The binder covers a mostly helical surface of the UPF0102 protein HMPREF0043_01988 from Actinomycetaceae, where small alanines lie among charged side chains, bordered by a strand and loops. All structures and outcomes here are computed predictions, not assay measurements.

Target: MSFTVPALSVDAGARELGEWGEEVAARLLTAHGYAVLARNWRCRHGELDIVASAPAASTVVGVEVKTRRKGGRVGAIEAVSPEKAARLRRLLAAWADEHDARCDRLRVDLLAITVDDAGECLVEHVEGLS

Starting antibody Fv: VH: EVQLQQSGPELVQPGASVKISCKTSGYTITSDETHWVKQSHGKSLEWIGGIDYEEGEKSYKQSFKDKATLTVDKSSSTAYMELNSLTSEDSAVYYCATEDIFYWGQGTLVTVSA VL: DILLTQSPAILSVSPGERVSFSCRASQSVKFWLHWFQQRINGSPRLLIEYAYSLLSGIPSRFSGSGSGTDFTLTINSVESEDIADYYCQQDHTDAPTFGSGTKLEIK

The predicted pose of the binder on its target:
């Protein structure tokens, strides 16, 4: 499967890198059969980067997107702590409640994106954060 | 990993007060509230109230509004519950828990002697 | 306050049997219902959140189902380590409430 990676300026700062990473994540999920239901959803308790339905089950997934440059330690991708995973699951439940989503499972995933100076990226998809 | 460490058991006389502490270690930045739960022998768990570390906002179950006082010390990541005017009905194990009631302290036994 | 009624109070089964725990809410809590296990002398341990979502590290023999007012926790094949009290809890409202609990005994 394929998708077009959007352009990223060599000089992109943290905000632009994050926006780019989220777009890459959304395109990747779509290419893998997910249906993107929401992006940058916010409520009083926080925000979710991406909400999507998984292709193989009645599962709604909240996706945390983390993006870094290869070789740069500043902004290196950190593991999602159990506490943050629990908060993300509560946020996903709030989204599902607000949208009357019917599903058999709520799940939170991490998409970790590493991009090099040539614009090549490596994506690691960690399903089911705990 | 998050740990909630509660103060030790208390043996108190009727009419006295007790103050139970709950110290959170690990990641205090991910837990915005501490909740308190009572468990009497042979009875279910009963939510008492919760308190927000950042703003100090409190919520109480109506039946505990005059019984319990919740406070926090953000600098030490410690929440407190004071129970006043103790009676035998207050004898129980008291738990603190994180906002999503995901992590629980070990419990503090309070025994009010007759 | 939302009343959660658990039945029966005690379940007594043999190892390997399938067992189901019932929790009924006095009004709809949608999917804001969670299941806890409490072993003797232990603190409550979250098993299932949001009616059906199994936490990481919890054996797959545990499952949850239901929505609205009627909820079920199921252990597909009971093991001796499952001896415990089981509670449901709702936080659909600002005042969370717990069920009265069901004690699981192994014959």
């Amino acid at each position: 499967m394929s998708f077009t990676v959007p352009a990223l300026s060599v000089d992109a700062g943290a905000r632009e890198l994050g926006e780019w990473g989220e777009e890459v994540a959304a395109r990747l999920l779509t290419a893998h059969g997910y249906a993107v239901l929401a992006r940058n959803w916010r409520c009083r308790h926080g925000e979710l980067d991406i909400v999507a339905s998984a292709p193989a089950a009645s599962t709604v997934v909240g996706v945390e997107v983390k993006t870094r440059r290869k070789g740069g330690r500043v902004g290196a991708i950190e593991a999602v702590s159990p506490e943050k995973a629990a908060r993300l699951r509560r946020l996903l439940a709030a989204w599902a409640d607000e949208h009357d989503a019917r599903c058999d499972r709520l799940r939170v995933d991490l998409l970790a994106i590493t991009v090099d100076d040539a614009g090549e990226c490596l994506v690691e998809h960690v399903e089911g954060l705990s | 990993e998050v740990q909630l460490q509660q103060s030790g058991p208390e043996l108190v006389q009727p009419g006295a007060s007790v103050k139970i502490s709950c110290k959170t270690s690990g990641y205090t930045i991910t837990s915005d509230e501490t909740h308190w739960v009572k468990q009497s022998h042979g009875k279910s768990l009963e939510w008492i109230g919760g308190i927000d570390y950042e703003e100090g906002e409190k919520s109480y179950k109506q039946s505990f509004k005059d019984k319990a006082t919740l406070t926090v010390d953000k600098s030490s990541s410690t929440a407190y519950m004071e129970l006043n005017s103790l009676t035998s009905e207050d004898s129980a194990v008291y738990y603190c828990a994180t906002e999503d009631i995901f992590y629980w302290g070990q419990g503090t036994l309070v025994t009010v002697s007759a | 306050d939302i009343l959660l009624t658990q039945s029966p109070a005690i379940l007594s089964v043999s190892p390997g049997e399938r067992v189901s725990f019932s929790c009924r809410a006095s009004q709809s809590v949608k999917f804001w219902l969670h299941w806890f296990q409490q072993r003797i002398n232990g603190s409550p341990r979250l098993l299932i959140e949001y009616a059906y979502s199994l936490l990481s590290g919890i054996p797959s023999r545990f499952s949850g189902s239901g929505s609205g007012t009627d909820f079920t926790l199921t252990i597909n094949s009971v093991e001796s380590e499952d001896i415990a009290d089981y509670y449901c809890q709702q936080d659909h409202t600002d005042a969370p409430t717990f069920g009265s609990g069901t004690k699981l005994e192994i014959k």

H: and L: mark the binder's heavy and light chains, and unprefixed residues belong to the target. Numbering is sequential along each chain. Each candidate is built from and compared with the reference, the best design so far.

Candidate 1. What happens on changing L:tryptophan 32 to phenylalanine and L:histidine 92 to arginine?

Result: The pair is predicted to weaken binding and is dropped. In CDR-L1, L:Trp32 covers Ala93 and Ala94 and hydrogen-bonds to Asp97, which L:His92 only grazes. Phenylalanine lacks the indole NH donor, a possible cause, but the candidate has no reliable pose to inspect.

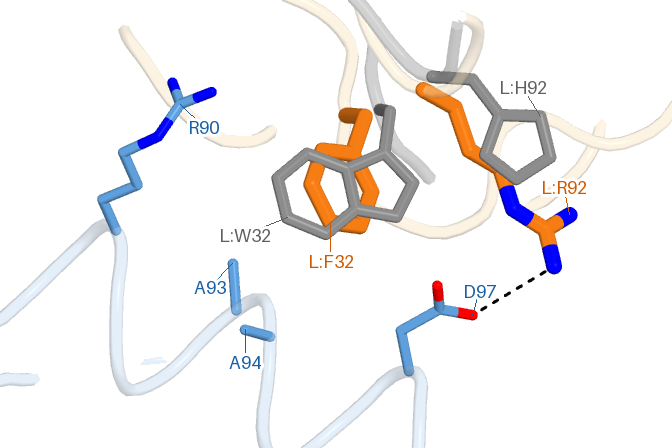
L:Trp32Phe and L:His92Arg near Arg90, Ala93, Ala94 and Asp97, with old side chains gray, new ones orange and target residues blue. Here and below, any dashes link polar atoms that lie close in one sampled model; a bond that most other predictions lack is treated as absent in the text.

Candidate 2. How does the design respond to H:aspartate 32 to phenylalanine with L:tyrosine 52 to serine?

Result: It ranks higher and becomes the reference. L:Tyr52 in CDR-L2 rests against Asp104 and Arg105, whereas the small serine hydrogen-bonds to the Asp104 backbone. H:Phe32 brushes Arg87, where the aspartate had no lasting contact. Either substitution could outweigh the lost hydrogen bond from L:Ser56 to Ser130.

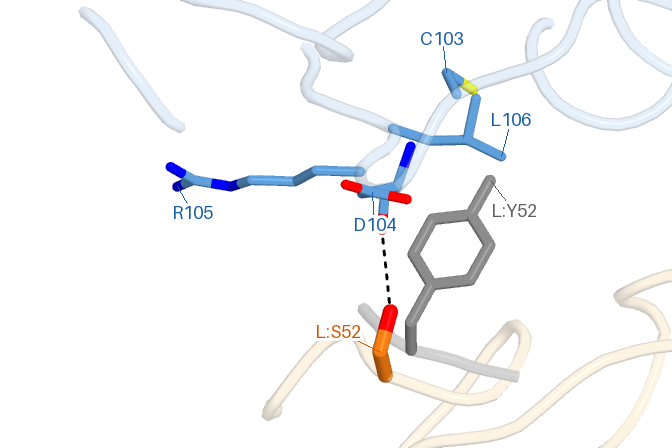
L:Tyr52Ser beside Cys103, Asp104, Arg105 and Leu106.

Candidate 3. What follows from H:phenylalanine 102 to leucine and L:lysine 30 to serine?

Result: The complex is predicted to be strongly destabilized, and the reference stays. L:Lys30 in CDR-L1 forms a salt bridge with Asp97 that neutral serine cannot make, while H:Phe102 only skims Arg89. Lost charge pairing is a plausible cause, though the new pose is uncertain.

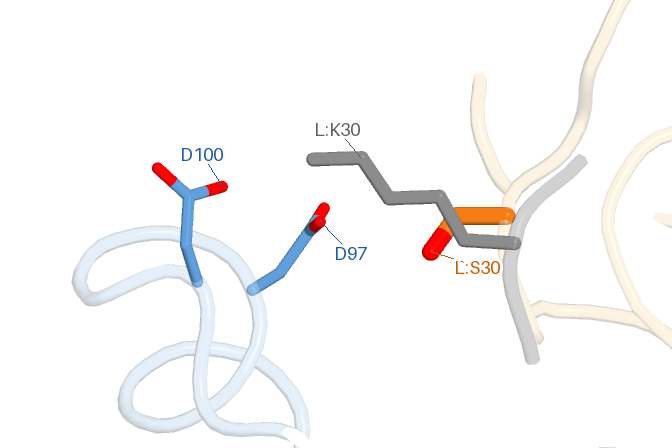
L:Lys30Ser with Asp97 and Asp100.

Candidate 4. What about H:aspartate 100 to asparagine with L:lysine 30 to leucine?

Result: This candidate ranks far lower and is discarded. H:Asp100 in CDR-H3 hardly reaches Ala86, so it has little direct contact to lose. Leucine cannot pair with Asp97, which again points toward the lysine, although no dependable pose emerges.

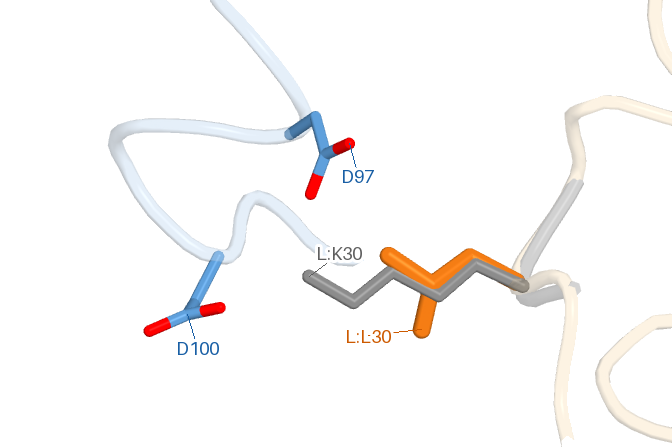
L:Lys30Leu, overlaid on the earlier design's pose, near Asp97 and Asp100.

Candidate 5. What comes of H:aspartate 100 to tyrosine and L:serine 53 to asparagine?

Result: Together they are predicted to strengthen binding, and both carry forward. H:Tyr100 lies against Arg87 and Arg90, whose flat, charged ends suit an aromatic ring. L:Asn53 nestles against Leu106 and hydrogen-bonds to its backbone, where serine made only glancing contact. Elsewhere, L:Trp32 reaches Arg90 and L:Ser56 leaves Ser130. The substitutions' separate shares are unknown.

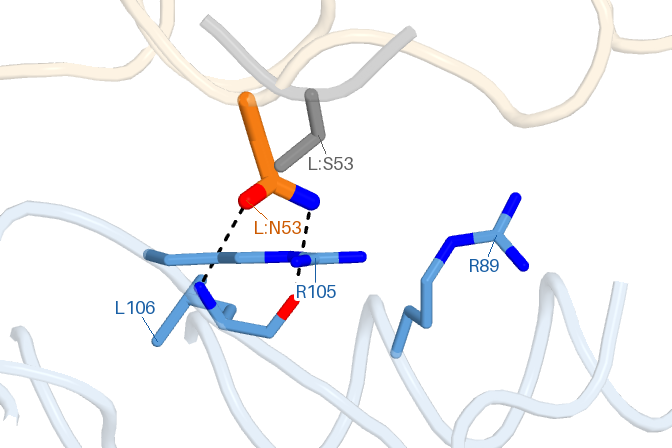
L:Ser53Asn beside Arg89, Arg105 and Leu106.

Candidate 6. How do H:isoleucine 29 to valine and L:tyrosine 50 to valine fare?

Result: They are predicted to be highly deleterious and are not kept. L:Tyr50 in CDR-L2 spans Arg90, Ala93 and Leu106, linking helix and strand, while H:Ile29 just grazes Glu83. Valine is probably too short to replace the ring, but the model cannot place this candidate with confidence.

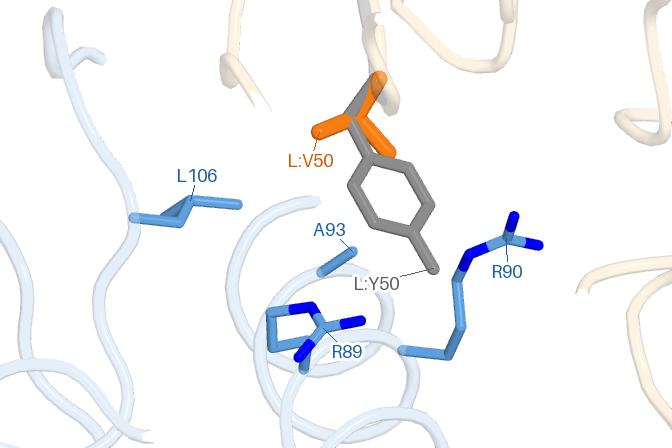
L:Tyr50Val among Arg89, Arg90, Ala93 and Leu106.

Candidate 7. What is the effect of H:serine 31 to arginine, L:glutamate 49 to aspartate and L:tyrosine 50 to threonine?

Result: Binding is predicted to be severely impaired, so the reference holds. The framework residue L:Glu49 forms a salt bridge with Arg89, which the shorter aspartate may struggle to reach. Threonine removes the neighboring ring, and H:Ser31 has no regular target partner. Without a trustworthy pose, these effects cannot be separated.

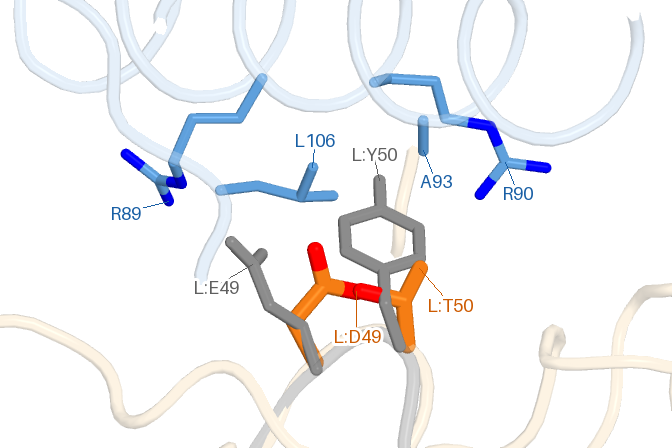
L:Tyr50Thr and L:Glu49Asp, overlaid on the earlier design's pose, near Arg89, Arg90, Ala93 and Leu106.

Candidate 8. Where do H:serine 31 to valine and L:tyrosine 50 to asparagine leave the design?

Result: It ranks much lower and is set aside. Its pose is again unresolved. Hydrophobic and polar replacements for L:Tyr50 all accompany large losses, suggesting that the ring's broad surface matters, although none is tested alone.

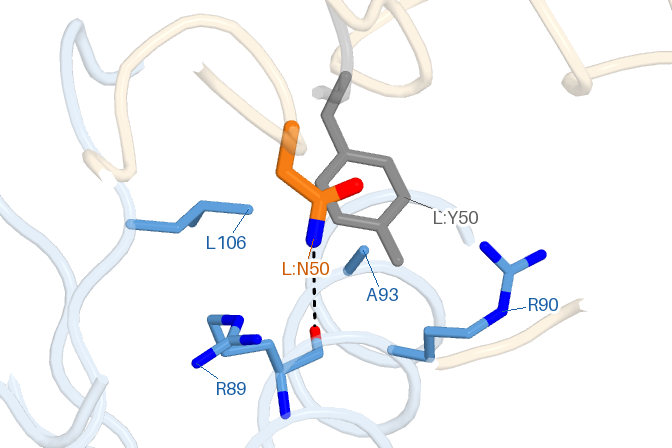
L:Tyr50Asn with Arg89, Arg90, Ala93 and Leu106.

Candidate 9. What do H:tyrosine 100 to asparagine, H:tyrosine 103 to arginine and L:asparagine 53 to arginine do together?

Result: The combination is predicted to be roughly neutral, and the reference is unchanged. H:Asn100 gives up Arg87 but keeps Arg90 and hydrogen-bonds to the Ala86 backbone. H:Arg103 turns tyrosine's packing against Glu83 into a salt bridge. L:Arg53 loses the hold on Leu106 and brings positive charge close to Arg89. Gains and losses may cancel.

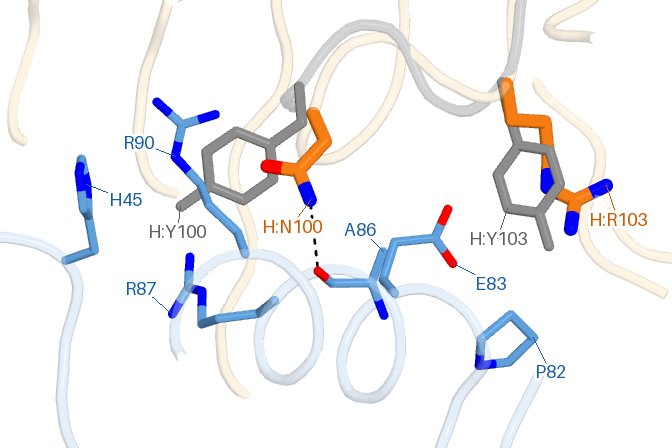
H:Tyr100Asn and H:Tyr103Arg near His45, Pro82, Glu83, Ala86, Arg87 and Arg90.

Candidate 10. What happens with H:threonine 28 to aspartate, H:glutamate 99 to valine and L:histidine 92 to arginine?

Result: This set is predicted to stabilize the complex and becomes the reference. H:Val99 in CDR-H3 trades glutamate's salt bridge with Arg87 for packing against Glu83. H:Phe32 also settles against Glu83, and L:Lys30 gains a hydrogen bond to the Asp97 backbone. H:Asp28 only brushes Glu83, and neither residue at L:92 holds a target contact. Closer packing, with less negative charge at H:99 near Glu83, may explain the gain.

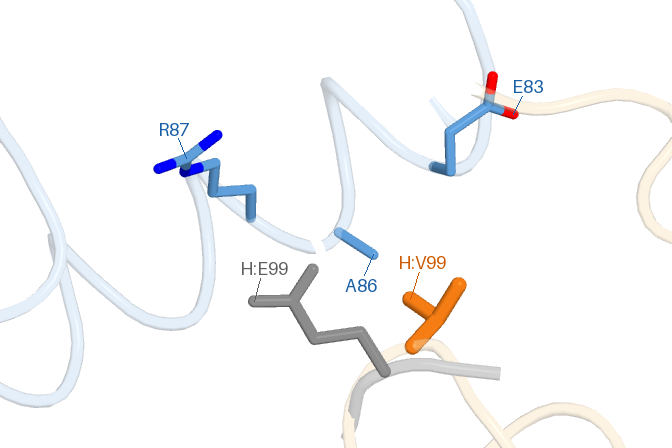
H:Glu99Val beside Glu83, Ala86 and Arg87.

Candidate 11. How does L:lysine 30 to asparagine combine with L:tryptophan 32 to phenylalanine?

Result: The pair is predicted to impair binding and is left behind. L:Asn30 hydrogen-bonds to Asp97 but lacks lysine's salt bridges with Asp97 and Asp100. L:Phe32 retains some packing, yet loses Ala94 and the hydrogen bond to Asp97. L:Phe31 shifts from Ala93 toward Cys103 and Leu106, apparently without compensating.

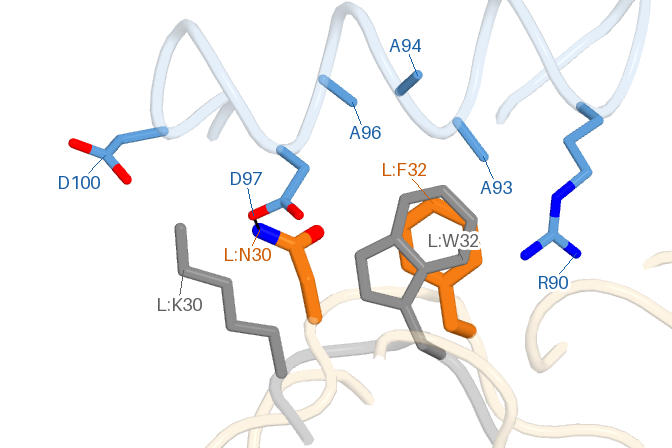
L:Trp32Phe and L:Lys30Asn near Arg90, Ala93, Ala94, Ala96, Asp97 and Asp100.

Candidate 12. What if H:serine 31 to glycine joins L:lysine 30 to asparagine and L:tryptophan 32 to phenylalanine?

Result: Binding is predicted to weaken sharply, and the reference remains. The light chain suffers the same polar losses, and now L:Phe32 and L:Tyr50 both leave Arg90. Serine and glycine at H:31 touch Arg87 equally lightly, so their contacts do not explain the steeper fall. A more flexible CDR-H1 is one possibility.

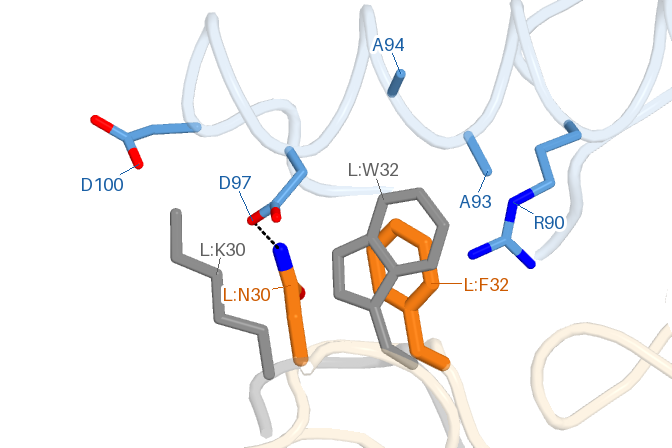
L:Trp32Phe and L:Lys30Asn with Arg90, Ala93, Ala94, Asp97 and Asp100.

Candidate 13. What comes of H:lysine 58 to threonine with L:tryptophan 32 to phenylalanine?

Result: The candidate ranks far lower and is not adopted. Neither residue at H:58 in CDR-H2 engages the target steadily. L:Phe32 loses Arg90, Ala94 and the Asp97 hydrogen bond, while L:Tyr50 slips off Arg90. Since L:Lys30 is retained, the missing indole is the likelier cause, although an indirect effect from H:58 is possible.

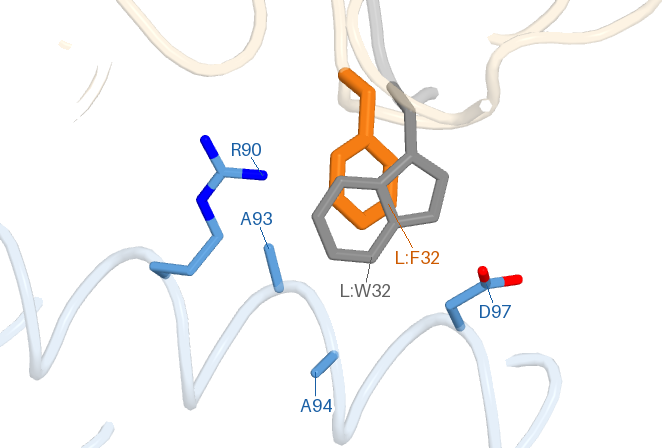
L:Trp32Phe facing Arg90, Ala93, Ala94 and Asp97.

Candidate 14. How do H:phenylalanine 102 to leucine, L:asparagine 53 to serine and L:aspartate 94 to tyrosine perform?

Result: They are predicted to be deleterious, so the reference stands. L:Ser53 loses the backbone hydrogen bond and most contact with Leu106. L:Tyr94 in CDR-L3 gives up aspartate's salt bridge with Arg44, and H:Leu102 loses a faint contact with Arg90. New heavy-chain hydrogen bonds to Glu83 and Arg87 seem insufficient to compensate.

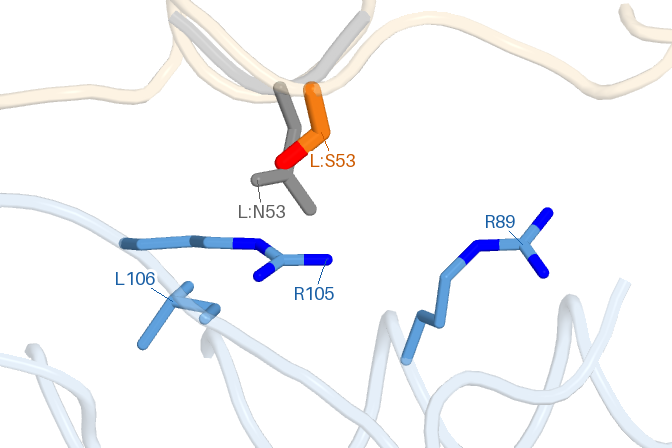
L:Asn53Ser beside Arg89, Arg105 and Leu106.

The best design overall is candidate 10, which ranks far higher than the start, with a moderately confident predicted interface. It carries the substituted residues H:Asp28, H:Phe32, H:Val99, H:Tyr100, L:Ser52, L:Asn53 and L:Arg92.

Final design: VH: EVQLQQSGPELVQPGASVKISCKTSGYDITSFETHWVKQSHGKSLEWIGGIDYEEGEKSYKQSFKDKATLTVDKSSSTAYMELNSLTSEDSAVYYCATVYIFYWGQGTLVTVSA VL: DILLTQSPAILSVSPGERVSFSCRASQSVKFWLHWFQQRINGSPRLLIEYASNLLSGIPSRFSGSGSGTDFTLTINSVESEDIADYYCQQDRTDAPTFGSGTKLEIK

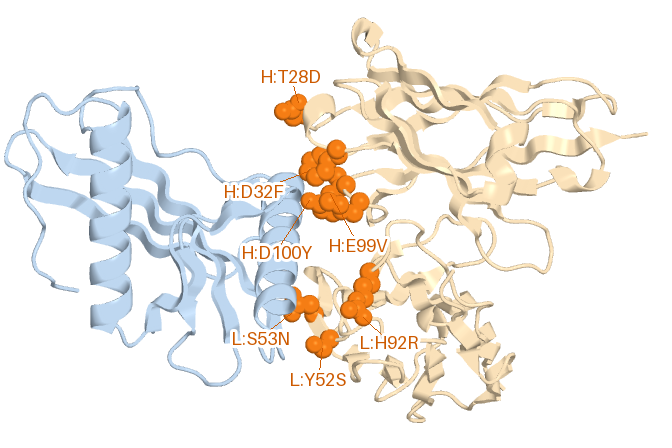
The whole final complex, with the target pale blue, the binder pale orange and side chains that differ from the start as orange spheres.

For this target, the predictions favor large aromatics over the alanine-rich helix: L:Trp32, which also hydrogen-bonds to Asp97, and L:Tyr50, which extends to Leu106. Complementary charges surround them, with L:Lys30 facing Asp97 and Asp100, L:Glu49 facing Arg89, L:Asp91 facing Arg90 and L:Asp94 facing Arg44. Compact polar residues at L:52 and L:53 suit the backbone of Asp104 and Leu106, while H:Phe32, H:Val99 and H:Tyr100 supply packing around Glu83, Arg87 and Arg90.

The predictions argue most consistently against shrinking L:Trp32 or L:Tyr50 and against removing the charge of L:Lys30. Because substitutions come in groups, these preferences are inferred from recurring patterns.